Interviewer: The target is acylphosphatase from Drosophilinae: MGIPDIRQLVTLDFEVYGHVQGLNLTKDTRDRCTKAGITGWVKNSKAGTIVGKMQGPKEEVEKMVTWLSSEGSPGCQIDRCELRNQGNLSRLDYKDFAIRF

The starting nanobody is: QWQLVESGGGLVQAGGSLRLSCTASGRGFSNYPFGWYRQTAGNEREWVAFILPSGKSNYADSVKGRFTISRDNAKNTVYLQMNSLKPEDTAVYYCARIYGVSRYGPLADYWGQGTPVTVSS

Structure prediction before any mutation:
């Protein structure tokens, strides 16, 4: 299906498994999302994963998922990226993309 | 819950083509990636192709250039066009909903029953 002029906004929750904490992944995620117009948040979980929520243009969110699933920040060893609660939005729920603690 | 039903399998000569279809029932079809996996006797299922909600597609090296995955969100249907078929493509083909991606490929949580494909030499 071709993309119309108006970009579809989507939302999803994500969790990244592997050796992923302590390696700037939350900072790099925030910086990449901010540049891409994606809002939401990311944090280190108690289980040793990186978790968060992304909301933004469908294609930009998909690029982020690809990066989180394979590459990540230098030094990360990503096992997998799991996605939950995918949906469409008419408006973003967040003003920016923030690191939570 | 989700149900997935594959169709379109059968017997085909090497060099031939088949088109598999997968009809999904479940809320939010357009928001999920889907994929095709295949399984030969005595082996684990292997991913073949997957397609993102945007329509962007990804392929295993063994099928790249020969297979095309597509989706029709209005019909809740995923397709696998298989061209230039080889005997080694013989397998049961499964449609699946994707919930994650690993370094080894997509991860599935709901599966169809499978549709057999036999490619004769």
């Amino acid at each position: 299906m071709g993309i119309p002029d108006i970009r579809q906004l989507v939302t999803l929750d994500f969790e990244v498994y592997g050796h992923v904490q302590g390696l700037n992944l939350t900072k790099d995620t925030r910086d990449r999302c901010t540049k891409a117009g994606i809002t939401g948040w990311v944090k280190n979980s108690k289980a040793g994963t990186i978790v968060g929520k992304m909301q933004g243009p469908k294609e930009e969110v998909e690029k982020m998922v690809t990066w989180l699933s394979s590459e990540g920040s230098p030094g990360c060893q990503i096992d997998r990226c799991e996605l939950r609660n995918q949906g469409n939005l008419s408006r973003l729920d967040y003003k920016d993309f923030a690191i939570r603690f | 819950q989700w149900q997935l039903v594959e169709s379109g399998g059968g017997l085909v000569q090497a060099g031939g083509s088949l088109r598999l279809s997968c009809t999904a029932s479940g809320r939010g079809f357009s928001n999920y990636p889907f994929g095709w996996y295949r399984q030969t006797a005595g082996n684990e299922r292997e991913w073949v192709a997957f397609i993102l909600p945007s329509g962007k597609s990804n392929y295993a090296d063994s099928v790249k250039g020969r297979f095309t995955i597509s989706r029709d969100n209005a019909k809740n249907t995923v397709y696998l066009q298989m061209n230039s078929l080889k005997p080694e493509d013989t397998a049961v083909y499964y449609c699946a909903r994707i919930y994650g991606v690993s370094r080894y490929g997509p991860l599935a949580d709901y599966w169809g029953q499978g549709t057999p494909v036999t490619v004769s030499s």

Designer: All the structures and binding effects here come from computation rather than measurement.

Interviewer: Numbering each chain sequentially, the first mutation is P53->A in the binder's CDR2, where proline only grazes the target's K58 and E62. How does alanine fare?

Designer: It ranks far lower than the starting design, and no reliable binding pose emerges. With so little contact to lose, the likelier explanation is that proline's rigid ring holds the loop in shape.

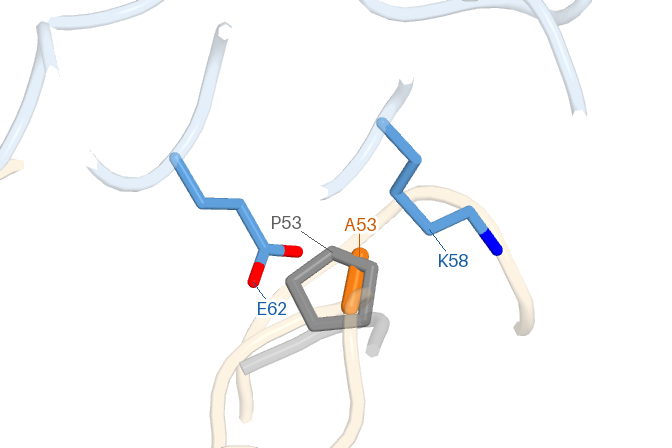
P53->A laid onto the earlier pose, with the old side chain gray, the new one orange and target residues K58 and E62 blue. Throughout, dashed lines are the polar contacts of just the one model drawn; the description keeps to bonds found in a majority of the models.

Interviewer: What about P53->H, which puts a larger ring beside those same target residues?

Designer: This variant also scores far below the start and cannot be placed with confidence. Neither a small nor a large replacement serves, which fits a role for proline in restraining the backbone.

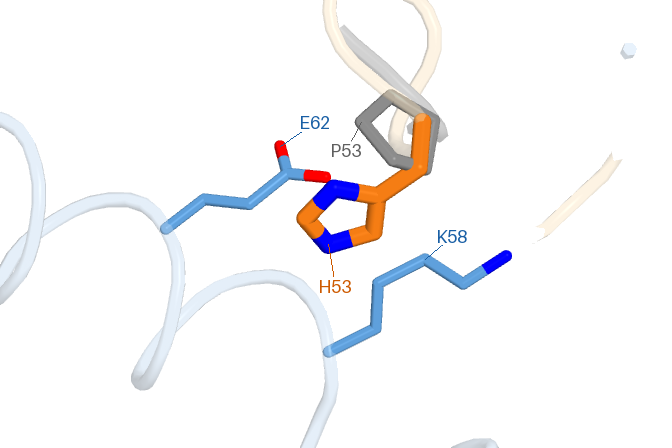
P53->H laid onto the earlier pose, with target residues K58 and E62.

Interviewer: In CDR3, the binder's Y99 rests against the target's E82 and makes a backbone hydrogen bond with L83. What does Y99->M do?

Designer: It is predicted to weaken binding greatly. The model settles on no clear pose, so there are no new contacts to interpret. Flexible methionine may give the backbone pairing less support.

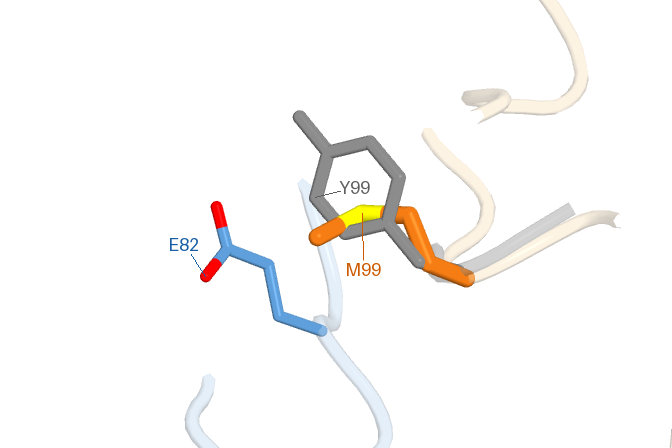
Y99->M, with target residue E82.

Interviewer: The binder's S54, in CDR2, hydrogen-bonds to the target's E62 through both backbone and side chain. What happens with S54->G?

Designer: The variant ranks far lower than the start, and its placement is uncertain. Glycine removes a hydroxyl well suited to a carboxylate and frees the backbone, either of which could loosen the hold on this target helix.

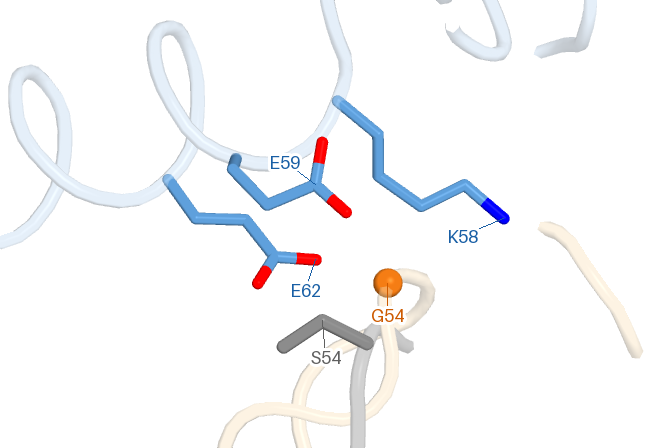
S54->G, with target residues K58, E59 and E62.

Interviewer: Back at the binder tyrosine that meets the target's E82 and L83, how does Y99->W compare?

Designer: It scores far below the start, with no trustworthy pose. An aromatic ring alone is evidently not enough, and the bulkier indole may be hard to fit beside the target strand.

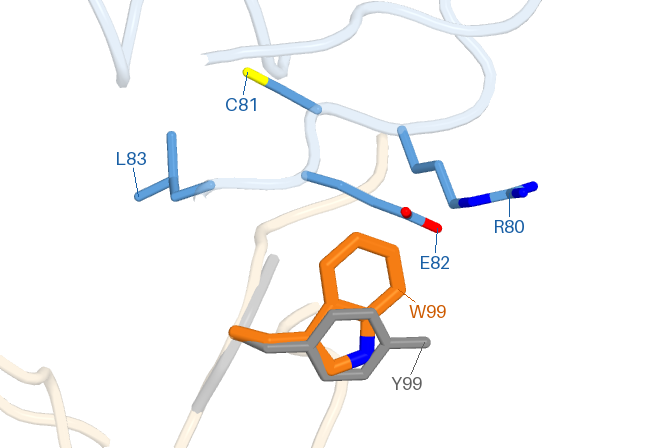
Y99->W laid onto the earlier pose, with target residues R80, C81, E82 and L83.

Interviewer: L107 in the binder's CDR3 lies against the target's R80. What comes of L107->I?

Designer: Binding is predicted to weaken sharply, and the complex has no dependable arrangement. The two side chains are the same size, but isoleucine branches closer to the backbone, which might spoil the fit against arginine or alter the loop.

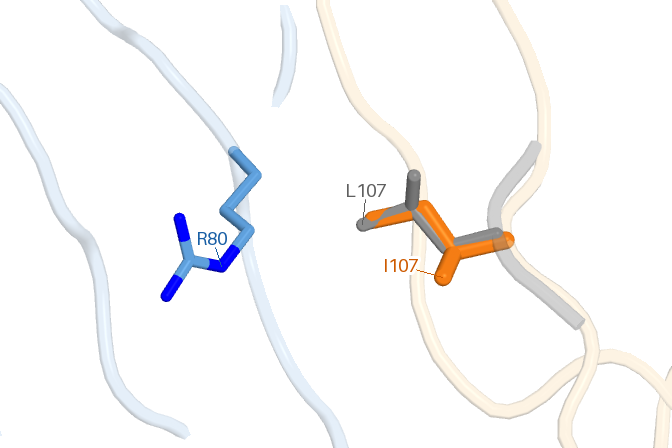
L107->I, with target residue R80.

Interviewer: And L52->K, where the binder's CDR2 leucine leans on the target's E62?

Designer: That ranks far lower, so the start remains the incumbent. Lysine could in principle pair with glutamate, but there is no reliable pose to show it. The position probably needs nonpolar packing more than an opposite charge.

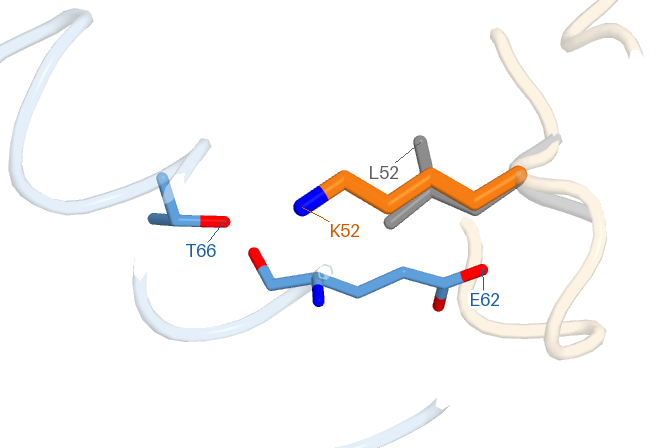
L52->K laid onto the earlier pose, with target residues E62 and T66.

Interviewer: The binder's V101, in CDR3, touches the target's S69 and pairs backbone to backbone with C81. What does V101->I do?

Designer: It is predicted to strengthen binding greatly, and this variant becomes the incumbent. Isoleucine keeps the same partners, so the contacts alone don't explain the gain. It retains the branching that suits an extended backbone, and its extra carbon may fill the space by S69 more snugly.

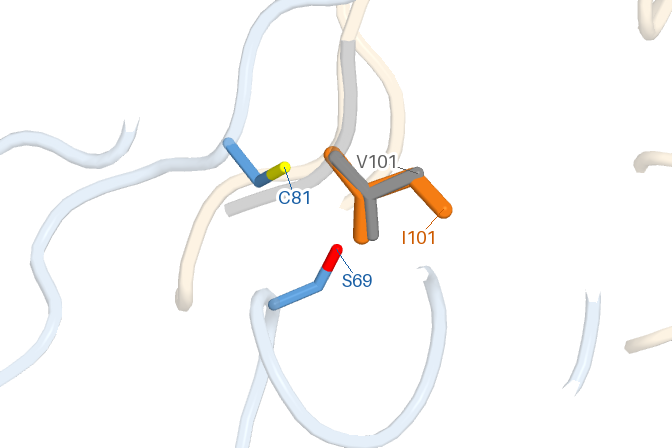
V101->I, with target residues S69 and C81.

Interviewer: With I101 carried forward, consider N31->F in CDR1. The binder's asparagine sits against the target loop at Q86 and G87 and hydrogen-bonds to N88.

Designer: The variant scores far below the incumbent. Phenylalanine touches Q86, G87 and N88, but the hydrogen bond is gone. This polar loop seems to favor a hydrogen-bonding partner over added hydrophobic surface.

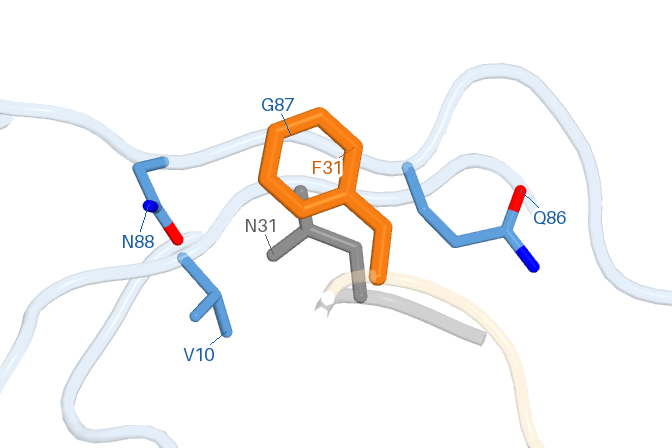
N31->F, with target residues V10, Q86, G87 and N88.

Interviewer: The binder's S102, in CDR3, contacts the target's R80. How does S102->T rank?

Designer: Far lower than the incumbent. Threonine still meets R80, so the contacts offer no clear cause. Its added methyl group may crowd a stretch where the two backbones run close together.

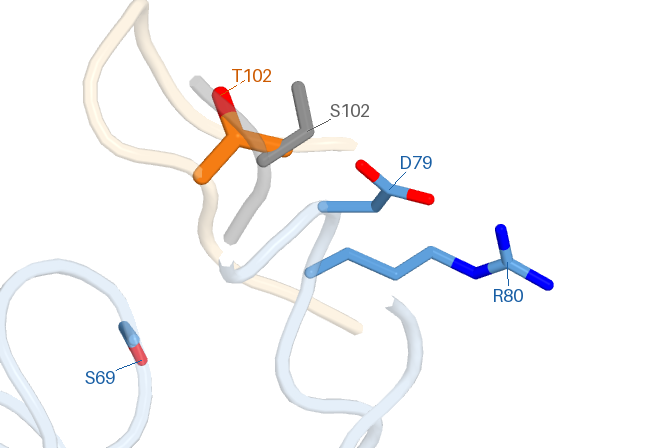
S102->T, with target residues S69, D79 and R80.

Interviewer: Returning to the binder leucine that leans on the target's E62, what about L52->F?

Designer: It scores far above the incumbent and takes its place. Phenylalanine stays against E62, while the binder's P53 and S54 both gain packing against the target's K58. The broad ring may seat CDR2 more firmly on the helix, where even charged residues offer nonpolar stretches of side chain.

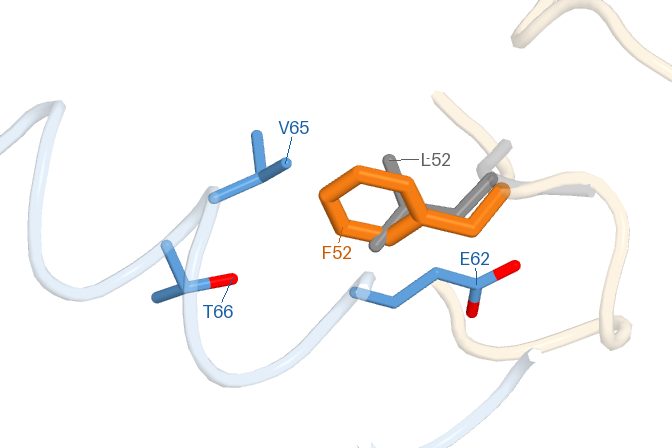
L52->F, with target residues E62, V65 and T66.

Interviewer: The incumbent now carries F52 and I101. Its S54 nestles against the target's K58 and E59 and keeps its hydrogen bonds to E62. What follows from S54->K?

Designer: It is predicted to weaken binding substantially. The binder adopts a different pose, in which lysine has no lasting contact with the target. Despite the nearby glutamates, a long charged side chain apparently cannot replace serine's compact hydrogen-bonding geometry.

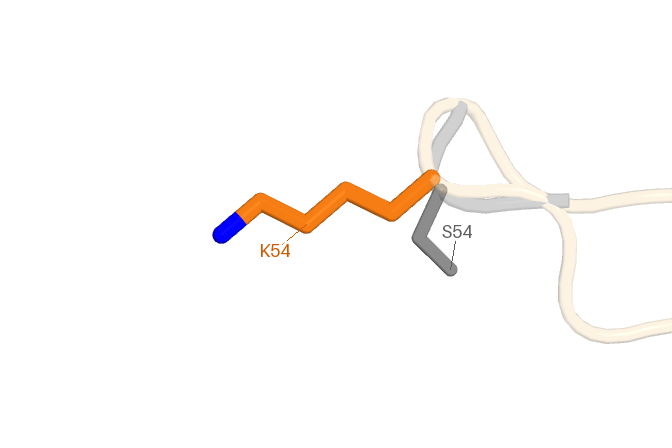
S54->K, with the old binder laid onto the new pose and no target residue close enough to draw.

Interviewer: And S54->G on this incumbent, starting from those same contacts?

Designer: It ranks far lower, as it does on the starting design. Here the backbone hydrogen bond to the target's E62 survives, but the side-chain bond and the packing against K58 and E59 disappear. The binder's R103 forms a salt bridge with the target's D79, present in the start but not steady in the incumbent, yet that seems too little to offset losing serine.

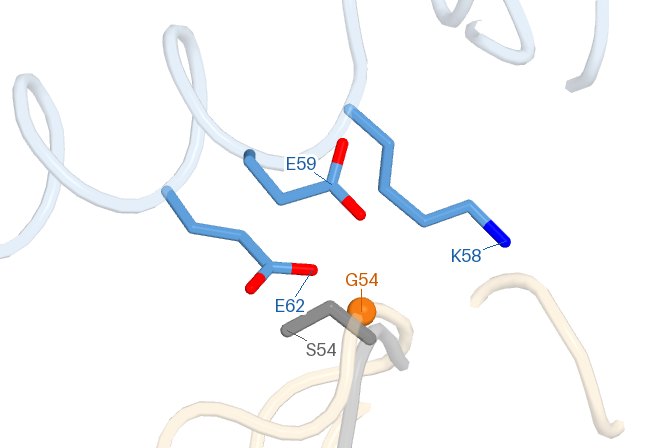
S54->G, with target residues K58, E59 and E62.

Interviewer: The binder's S57, also in CDR2, has no persistent contact with the target. What does S57->A change?

Designer: The variant scores about level with the incumbent and is not carried forward. Alanine does not engage the target either, suggesting that this hydroxyl contributes little.

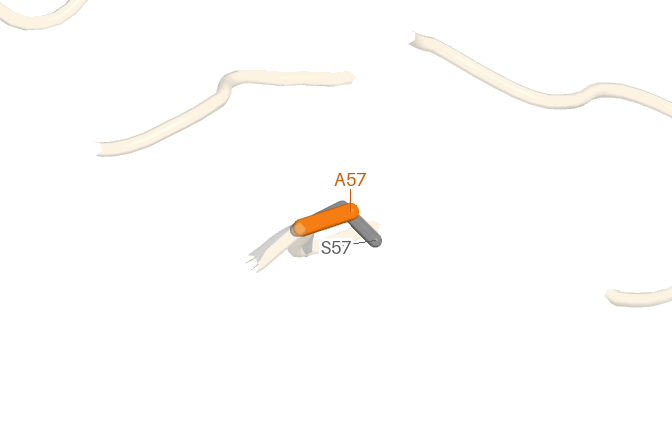
S57->A, with no target residue close enough to draw.

Interviewer: How about I101->P, at the binder residue that touches the target's S69 and pairs with the backbone of C81?

Designer: Binding is predicted to weaken severely, and no convincing pose remains. Proline lacks the amide hydrogen used in strand pairing and restricts the backbone, so it probably disrupts the link to C81.

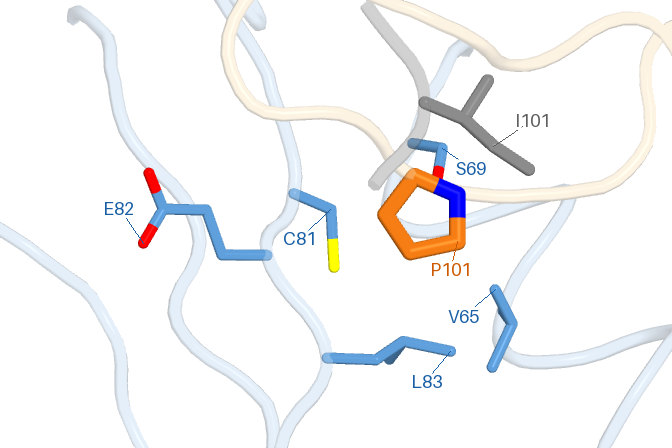
I101->P, with target residues V65, S69, C81, E82 and L83.

Interviewer: In CDR1, the binder's P33 makes no consistent contact with the target. What happens with P33->I?

Designer: This variant ranks higher and becomes the incumbent. Isoleucine just brushes the target's L83, and the salt bridge between the binder's R103 and the target's D79 returns. So light a touch may not account for the gain, and replacing proline could also let the loops settle differently.

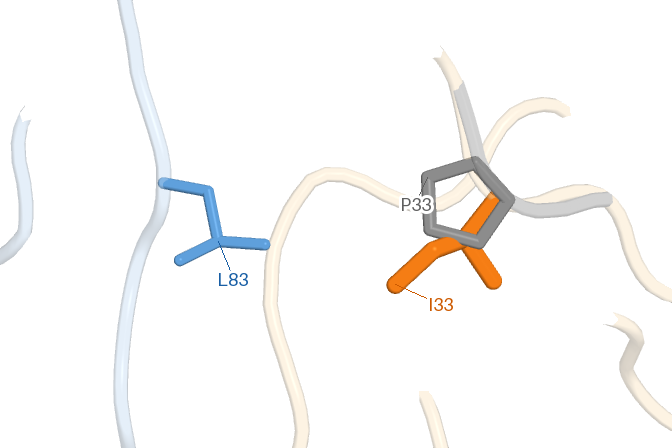
P33->I, with target residue L83.

Interviewer: With I33 kept, its neighbor Y32 lies against the target's Q86. How does Y32->F fare?

Designer: Predicted binding is essentially unchanged, and the incumbent keeps its tyrosine. Phenylalanine makes the same contact with Q86, so the ring appears sufficient without the hydroxyl.

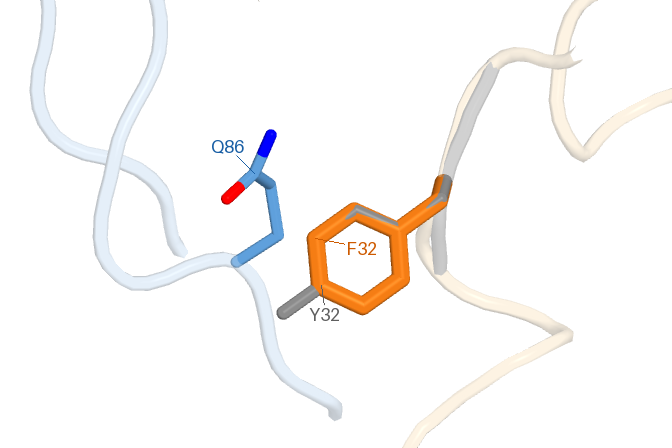
Y32->F, with target residue Q86.

Interviewer: The binder's Y99 still rests on the target's E82 and bonds to the backbone of L83. What does Y99->V do?

Designer: It ranks about the same as the incumbent, so tyrosine stays. Valine loses the E82 contact but preserves the backbone bond to L83, which suggests that the pairing matters more than the ring. Valine's preference for extended backbones may explain why it is tolerated when methionine and tryptophan are not. However, those mutations are on the starting design, which may be less forgiving.

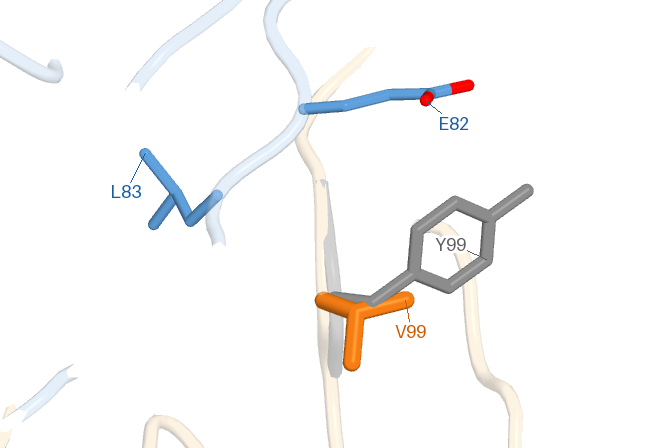
Y99->V, with target residues E82 and L83.

Interviewer: Which design ranks highest overall?

Designer: The one combining P33->I, L52->F and V101->I, which scores far above the start and has a confidently predicted interface. Its sequence is: QWQLVESGGGLVQAGGSLRLSCTASGRGFSNYIFGWYRQTAGNEREWVAFIFPSGKSNYADSVKGRFTISRDNAKNTVYLQMNSLKPEDTAVYYCARIYGISRYGPLADYWGQGTPVTVSS

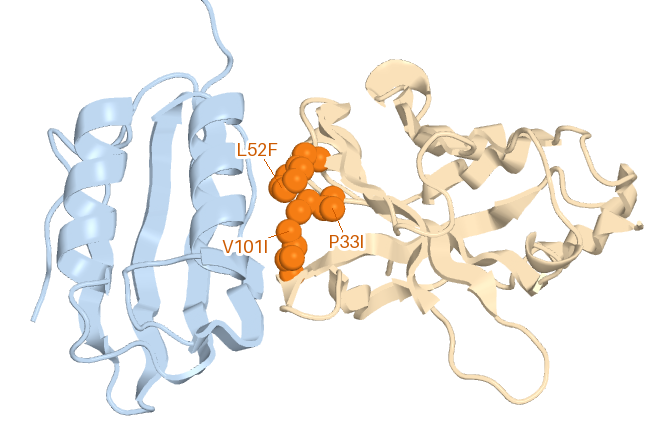
The whole final complex, with the target pale blue, the binder pale orange and the side chains that differ from the start as orange spheres.

Interviewer: What does this target want from a binder?

Designer: The predictions favor a CDR3 that runs along the target's strand, with the binder's Y99, I101 and R103 making backbone hydrogen bonds to the target's L83, C81 and D79, respectively. Isoleucine is preferred at 101, tyrosine or valine serves at 99, and arginine at 103 adds a salt bridge to D79. Against the target's R80, the favored binder residues are a small serine at 102 and leucine at 107.

On the helix bearing the target's K58, E59 and E62, they favor a CDR2 with an aromatic F52, a rigid P53 and a compact, hydrogen-bonding S54. In CDR1, they favor asparagine at 31 to bond with the target's N88 and isoleucine over proline at 33, while either tyrosine or phenylalanine at 32 can cover the target's Q86.

They argue against putting lysine at binder positions 52 or 54 merely because glutamates are near, giving up the side-chain hydrogen bonds at 31 or 54, or interrupting the paired backbone with proline at 101. Methionine and tryptophan at 99 are also disfavored, at least in the starting design. Even conservative swaps at 102 and 107 carry a large predicted cost, so side-chain shape deserves as much attention as chemical class.